Researcher: The target is a PemK-like protein from Eubacteriales.

Target sequence: MIGKIYWVIFKYYDNVKHSMSFKKRPVLIIGEADRKDYVVLPISRVTRKEHLDMRYDFEMQGKDYPALLLKATSYVRTHKQTVVNIGELAECIADFREEYPEAYISVMALVEEFQKELINKAF

Starting binder sequence: ESRREQAAAFFKLSARFLKKNGVPLTPEEIERVLGAGSVRALAEEAFAFVEERLAEAERRVAPKDRRNYDFLVDRLDDFQREFLQ

In silico complex, binder last:
């Protein structure tokens, strides 16, 4: 599973509808946190530029990543690491580590850099 | 991932980086490493080849690739301690 991009089903309560709703978001799996829990990086189009992190948002233009079938410029958000359970994973989109090994190295280097910064600032 | 898979993945990623930077491993070297009979044998061969080639590549790595180079050097050092202690 590590290095693959999956759809994740995200459930939330919609205060307008007064009911549960669903979103699908793509994620890159980078590790295991526990049995059946995976560490992932969200992939997003980041439509508001002020929310873009110029250092830690890894840019992917569709022309450079044809196997990902991107509809718009998307970003691997290397600073927004989170954990998902295997039960939240839907379809596999692509094997990012296999298809784009240089990009995978770059993403993981940013993850390492962010984690070092996080640790340093926690003292 | 198992430790064998982890070492093999690191080796393959490093080999791809080295090829991009003009210091490729030969197909024979790659096949020998990936075909090793044990996790320790795979790790010993993989890390030795990657170490030698990363040292050779140091002066060839473009500034835009330096972060990735440094990352691979750090990962190699950690893996050598983890797998070969």
């Amino acid at each position: 599973m590590i290095g693959k991009i999956y759809w994740v089903i995200f459930k939330y309560y919609d205060n307008v509808k007064h009911s549960m709703s669903f979103k699908k978001r793509p994620v890159l799996i980078i590790g295991e946190a526990d049995r059946k829990d995976y560490v992932v990086l969200p992939i997003s189009r980041v439509t508001r530029k002020e929310h873009l992190d110029m250092r830690y948002d890894f840019e992917m233009q569709g022309k450079d990543y044809p196997a990902l079938l991107l509809k718009a410029t998307s970003y691997v958000r290397t600073h927004k690491q989170t954990v998902v359970n295997i039960g939240e994973l839907a379809e596999c989109i692509a094997d990012f580590r296999e298809e784009y090994p240089e990009a995978y190295i770059s993403v993981m280097a940013l993850v390492e850099e962010f984690q070092k910064e996080l640790i340093n600032k926690a003292f | 991932e198992s430790r064998r898979e982890q070492a093999a993945a690191f080796f393959k990623l490093s080999a791809r980086f080295l090829k991009k930077n003009g210091v490729p491993l030969t197909p024979e070297e790659i096949e020998r490493v990936l075909g090793a009979g044990s996790v320790r044998a795979l790790a010993e061969e993989a890390f030795a080849f990657v170490e030698e080639r990363l040292a050779e590549a140091e002066r060839r790595v473009a500034p835009k690739d330096r972060r990735n180079y440094d990352f691979l050097v750090d990962r190699l050092d950690d893996f050598q301690r983890e797998f070969l202690q």

Modeller: Every structure and binding outcome here is computed, and none is measured.

Researcher: What does D74K do in the binder's fourth helix?

Modeller: This candidate is predicted to bind better and becomes the working design. Asp74 forms a salt bridge with the target's Lys116 but also sits near its negatively charged Glu112. Lysine rests against Glu112 and pairs with it instead, so turning that repulsion into attraction probably outweighs the lost bridge.

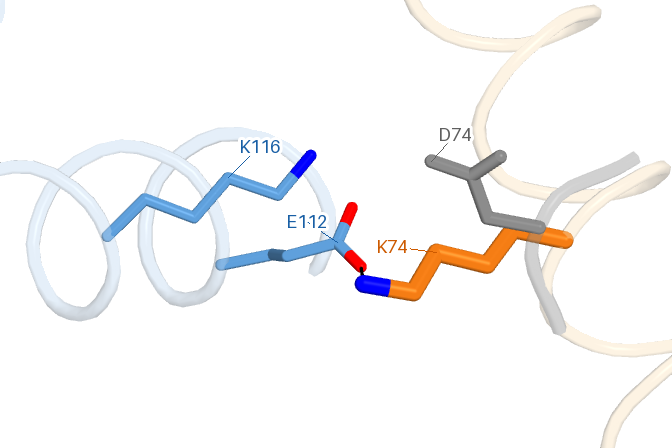
D74K, with the old side chain in gray, the new one in orange, and target residues Glu112 and Lys116 in blue. In every panel, a dashed line is a polar contact in that particular model; some don't hold up in repeat predictions, and the text doesn't count them.

Researcher: What about A9Q, in the first helix?

Modeller: Predicted binding is about the same, so Ala9 stays. Alanine only grazes the target's Arg97, while the longer glutamine lies against it, apparently adding little.

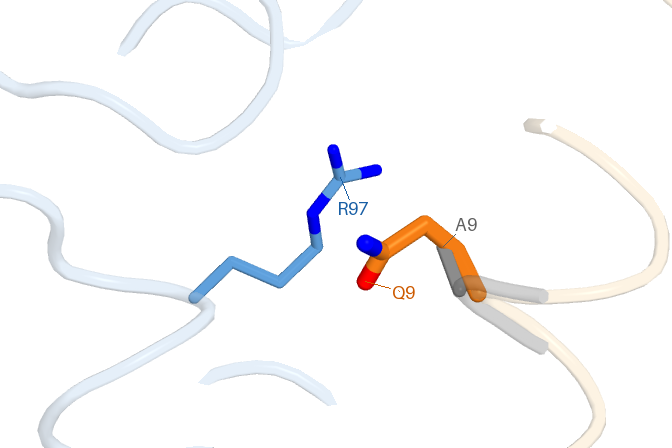
A9Q beside the target's Arg97.

Researcher: How does R16A fare, further along that helix?

Modeller: It is predicted to bind far more tightly and joins D74K in the working design. Both arginine and alanine sit against the target's Pro101, and a new salt bridge appears between binder Lys12 and target Glu98. A small, helix-friendly residue may supply the contact needed here while letting its neighbours settle.

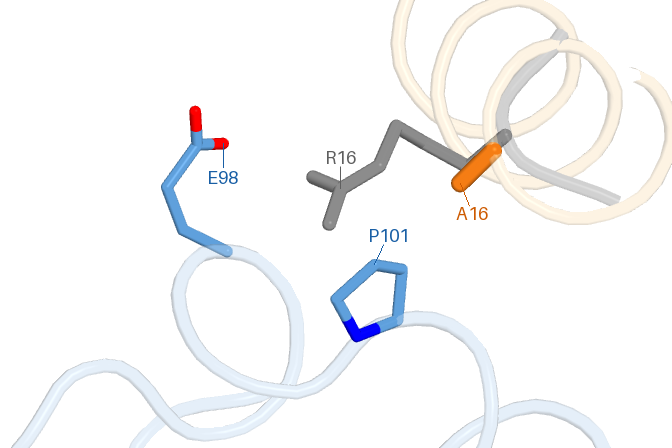
R16A with the target's Glu98 and Pro101.

Researcher: And N68S, in the fourth helix?

Modeller: The calculation disfavors it, and Asn68 remains. Asparagine fits against the target's Ile105 and Ser106 and hydrogen-bonds to the latter. Serine keeps a hydrogen bond but loses the packing, suggesting that it is too short to fill the site.

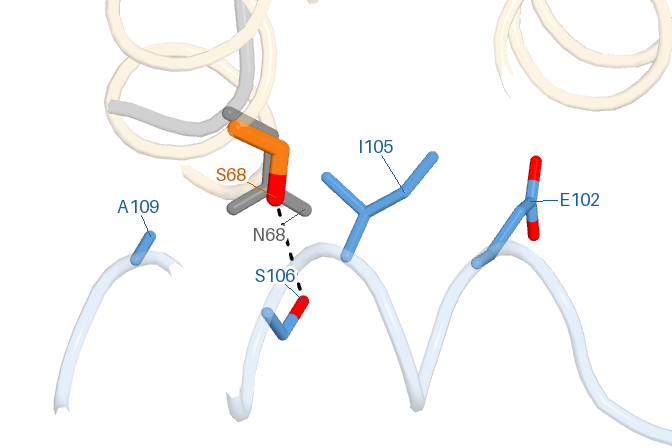
N68S among target residues Glu102, Ile105, Ser106 and Ala109.

Researcher: What happens with L13I, in the first helix?

Modeller: Predicted binding is weaker, so leucine stays. Leu13 nestles among the target's Arg97, Pro101, Tyr104 and Ile105, and isoleucine loses touch with Pro101. It is similarly hydrophobic but branches closer to the backbone, which probably suits this patch less well.

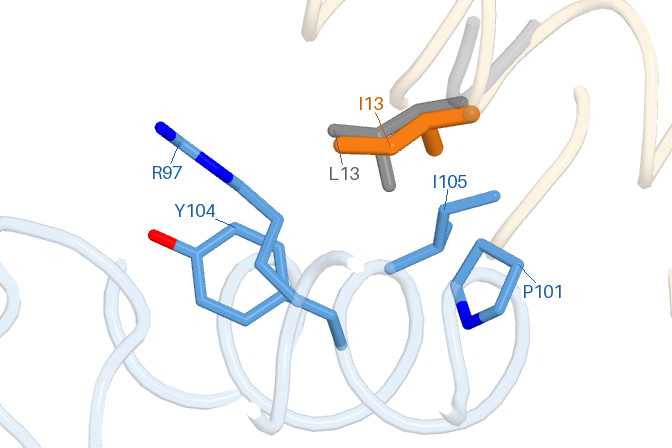
L13I with target residues Arg97, Pro101, Tyr104 and Ile105.

Researcher: What about K12G, next door?

Modeller: That candidate is predicted to bind worse and is set aside. Lys12 pairs with the target's Glu98, whereas glycine makes no lasting contact. The missing bridge need not be the cause, since glycine's flexible backbone also tends to loosen a helix.

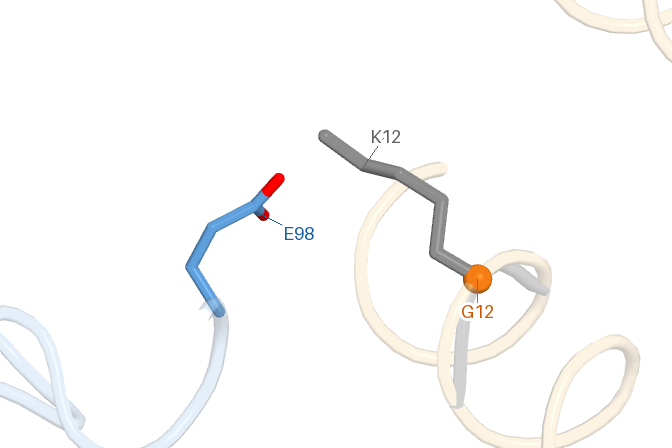
K12G beside the target's Glu98.

Researcher: How does L72A turn out, in the fourth helix?

Modeller: It is strongly disfavored by the calculation, so Leu72 is kept. Leucine lies against the target's Ile105, and with alanine no reliable binding arrangement emerges. Losing that hydrophobic contact is a plausible cause, though there are no trustworthy new contacts to compare.

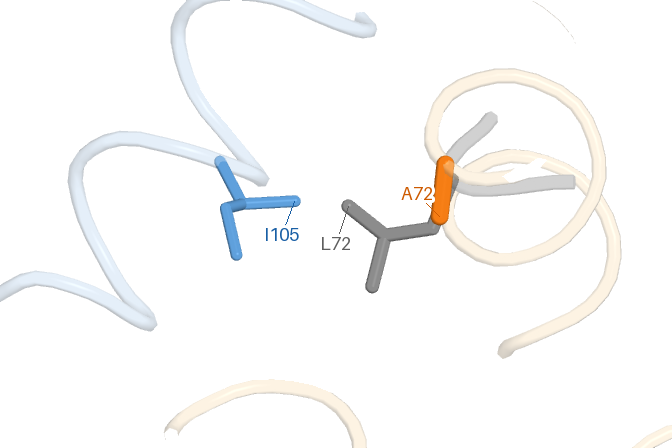
L72A beside the target's Ile105.

Researcher: Back in the first helix, what does L13M do?

Modeller: It is predicted to bind more weakly and is not adopted. Like leucine, methionine reaches the target's Arg97, Pro101, Tyr104 and Ile105, so the local contacts do not explain the result. Its flexibility may carry a cost, as may a new closeness between the positive charges of binder Lys74 and target Lys116.

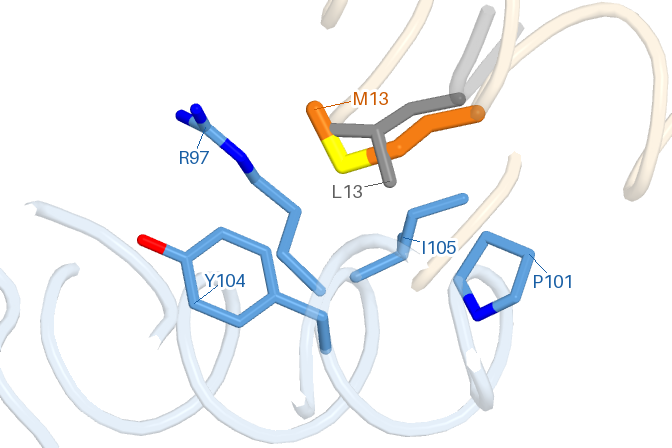
L13M among target residues Arg97, Pro101, Tyr104 and Ile105.

Researcher: And the substitution L72W?

Modeller: Predicted binding is far weaker, so the working design keeps leucine. Tryptophan still meets the target's Ile105, but the surrounding interface shifts. Binder Phe17 now also touches Ile105, binder Arg75 pairs with target Glu112, and binder Lys74 approaches the like charge of target Lys116. Meanwhile, binder Glu1 leaves target Ile2, and the binder's Lys12 and Lys20 lose their salt bridges to the target's Glu98 and Glu102. The bulky ring seems to push the binder out of position.

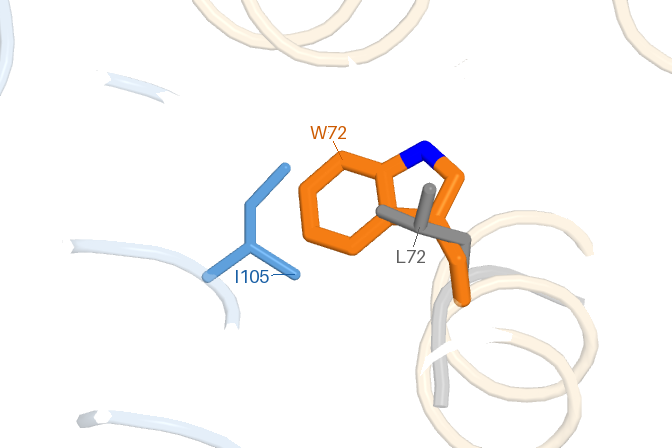
L72W with the target's Ile105.

Researcher: What comes of N68Y?

Modeller: This substitution is predicted to destabilize the complex greatly and is dropped. Asparagine's fit against the target's Ile105 and Ser106, with its hydrogen bond, gives way to a binder that cannot be placed with confidence. Tyrosine may simply be too large for the space.

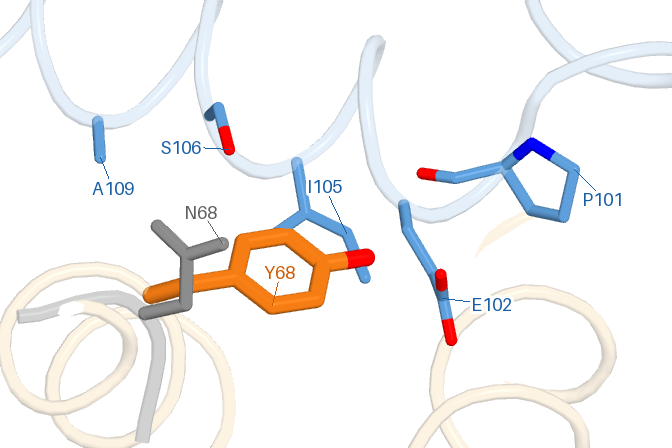
N68Y laid onto the earlier design's pose, with target residues Pro101, Glu102, Ile105, Ser106 and Ala109.

Researcher: What about E1K, in the loop that begins the binder?

Modeller: It is predicted to bind worse, so Glu1 stays. Glutamate touches the target's Ile2, makes a backbone hydrogen bond to its Glu32 and forms a salt bridge with its Arg97. Lysine holds none of these, and the bridges from binder Lys12 and Lys20 to target Glu98 and Glu102 also disappear. Repulsion from Arg97 may dislodge this end of the chain.

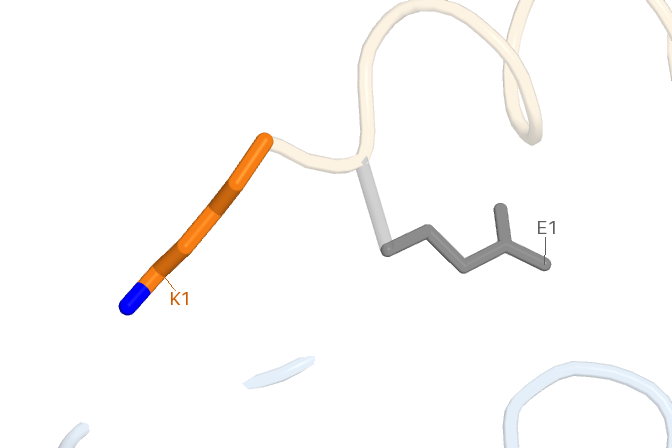
E1K, with the old binder laid onto the new pose and no target residue near enough to draw.

Researcher: How does K74R compare?

Modeller: The calculation favors it, and Arg74 enters the working design. Arginine keeps the salt bridge to the target's Glu112, although it loses lysine's packing there and lies near the target's positive Lys116. Those contacts do not account for the gain, but arginine's broad charged group may pair with the glutamate in a more suitable geometry.

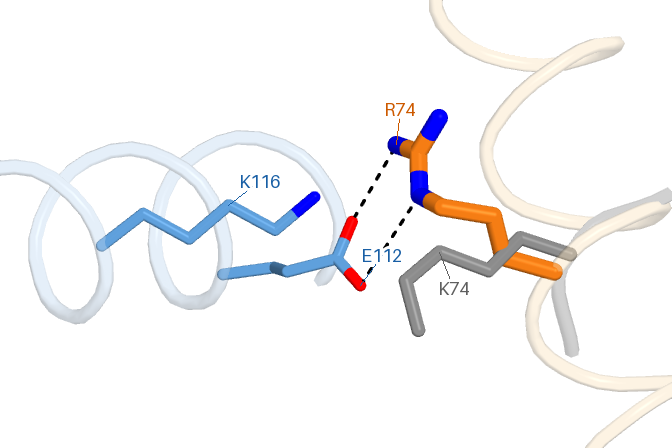
K74R with the target's Glu112 and Lys116.

Researcher: What is the result of L13G?

Modeller: Predicted binding is weaker, and Leu13 is retained. Glycine only brushes the target's Pro101 and Ile105 and gives up leucine's contacts with Arg97 and Tyr104. The binder's Ala9 and Phe71 settle against target Arg97 and Ile105, respectively, but binder Asp65 nears the like charge of target Glu102, and binder Glu1 loses its backbone hydrogen bond to target Glu32. The new packing apparently cannot replace a well-fitted leucine.

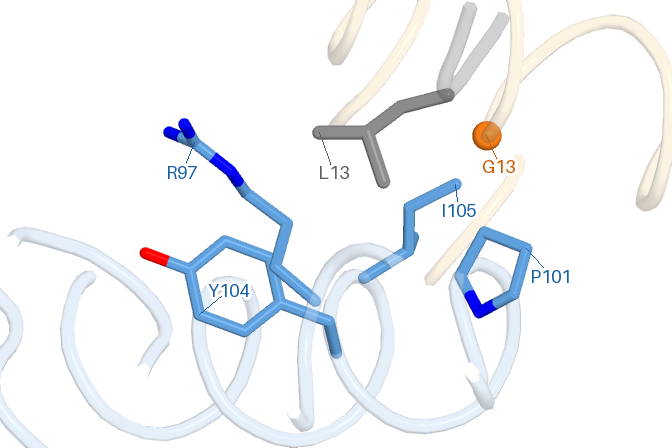
L13G with target residues Arg97, Pro101, Tyr104 and Ile105.

Researcher: And E1T?

Modeller: The calculation has no clear preference, so the working design is unchanged. Threonine keeps the backbone hydrogen bond to the target's Glu32 while losing the Ile2 contact and the Arg97 salt bridge. Taken with E1K, this suggests that keeping the backbone in place matters more than a negative charge.

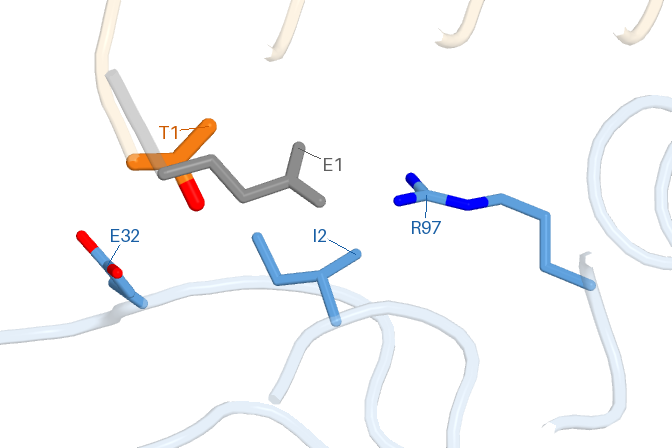
E1T with the target's Ile2, Glu32 and Arg97.

Researcher: What does N68A do?

Modeller: This candidate is predicted to bind far worse, and asparagine stays. Alanine scarcely reaches the target's Ile105 and Ser106 and loses the hydrogen bond. Binder Glu1 also loses its bond to target Glu32, and binder Lys12 its bridge to target Glu98. Alongside serine's milder penalty, this suggests that both packing and hydrogen bonding contribute.

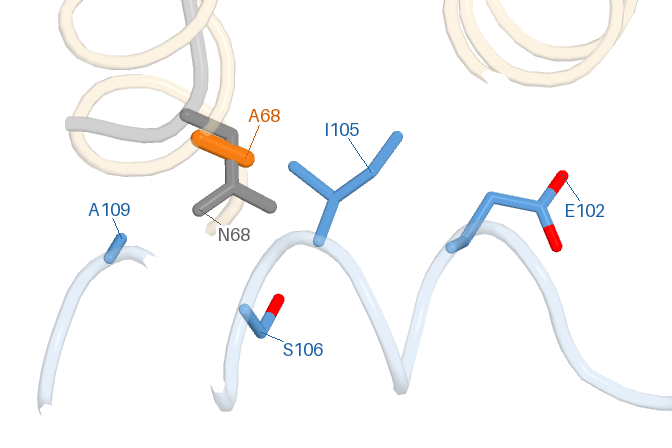
N68A among target residues Glu102, Ile105, Ser106 and Ala109.

Researcher: How about K12R?

Modeller: Predicted binding is essentially unchanged, so Lys12 remains. Arginine does not maintain lysine's bridge to the target's Glu98, or any other persistent contact. That bridge therefore looks dispensable, and glycine's penalty more likely comes from its effect on the helix.

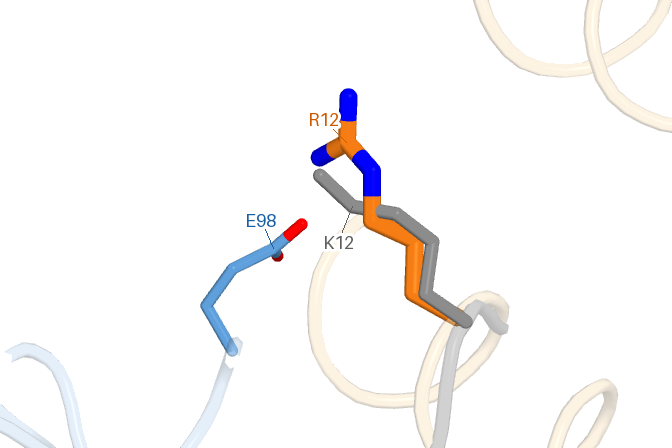
K12R beside the target's Glu98.

Researcher: Which design comes out best overall?

Modeller: The one carrying R16A and D74R, the latter reached by way of lysine. It is predicted to bind far better than the start, and its interface is modelled with confidence.

Its sequence is: ESRREQAAAFFKLSAAFLKKNGVPLTPEEIERVLGAGSVRALAEEAFAFVEERLAEAERRVAPKDRRNYDFLVRRLDDFQREFLQ

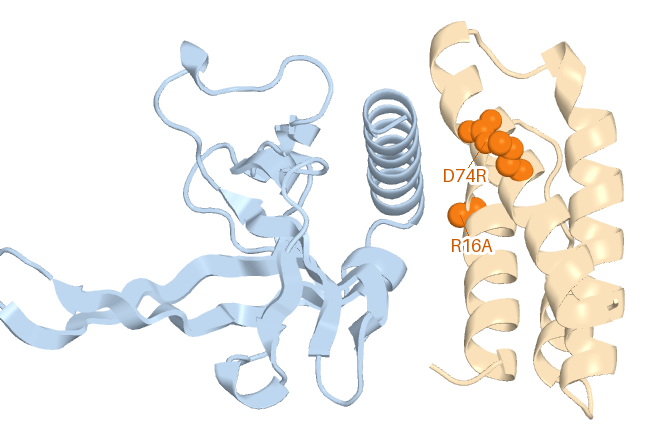
The whole final complex, with the target in pale blue, the binder in pale orange, and the R16A and D74R side chains as orange spheres.

Researcher: What does this target want from a binder?

Modeller: The predictions favor a close fit along the target's helical surface around Ile105. On the binder, that means leucine at positions 13 and 72 for hydrophobic packing, a small alanine at 16 against target Pro101, and asparagine at 68 to both fill its site and hydrogen-bond to target Ser106. Binder Phe71 covers the target's Met108, Ala109 and Glu112, and binder Arg67 lies on its Ala109 and Leu110, though no candidate tests either position.

Around this core, the calculation favors a positive residue at binder position 74, preferably arginine, facing target Glu112. Binder Arg75 pairs with the same glutamate, and binder Lys20 with target Glu102. The binder tolerates threonine at position 1, glutamine at 9 and arginine at 12.

The predictions argue against shrinking or greatly enlarging binder residues 68 and 72, replacing Leu13 even with similar hydrophobic residues, putting glycine at 12 or 13, or placing lysine at position 1.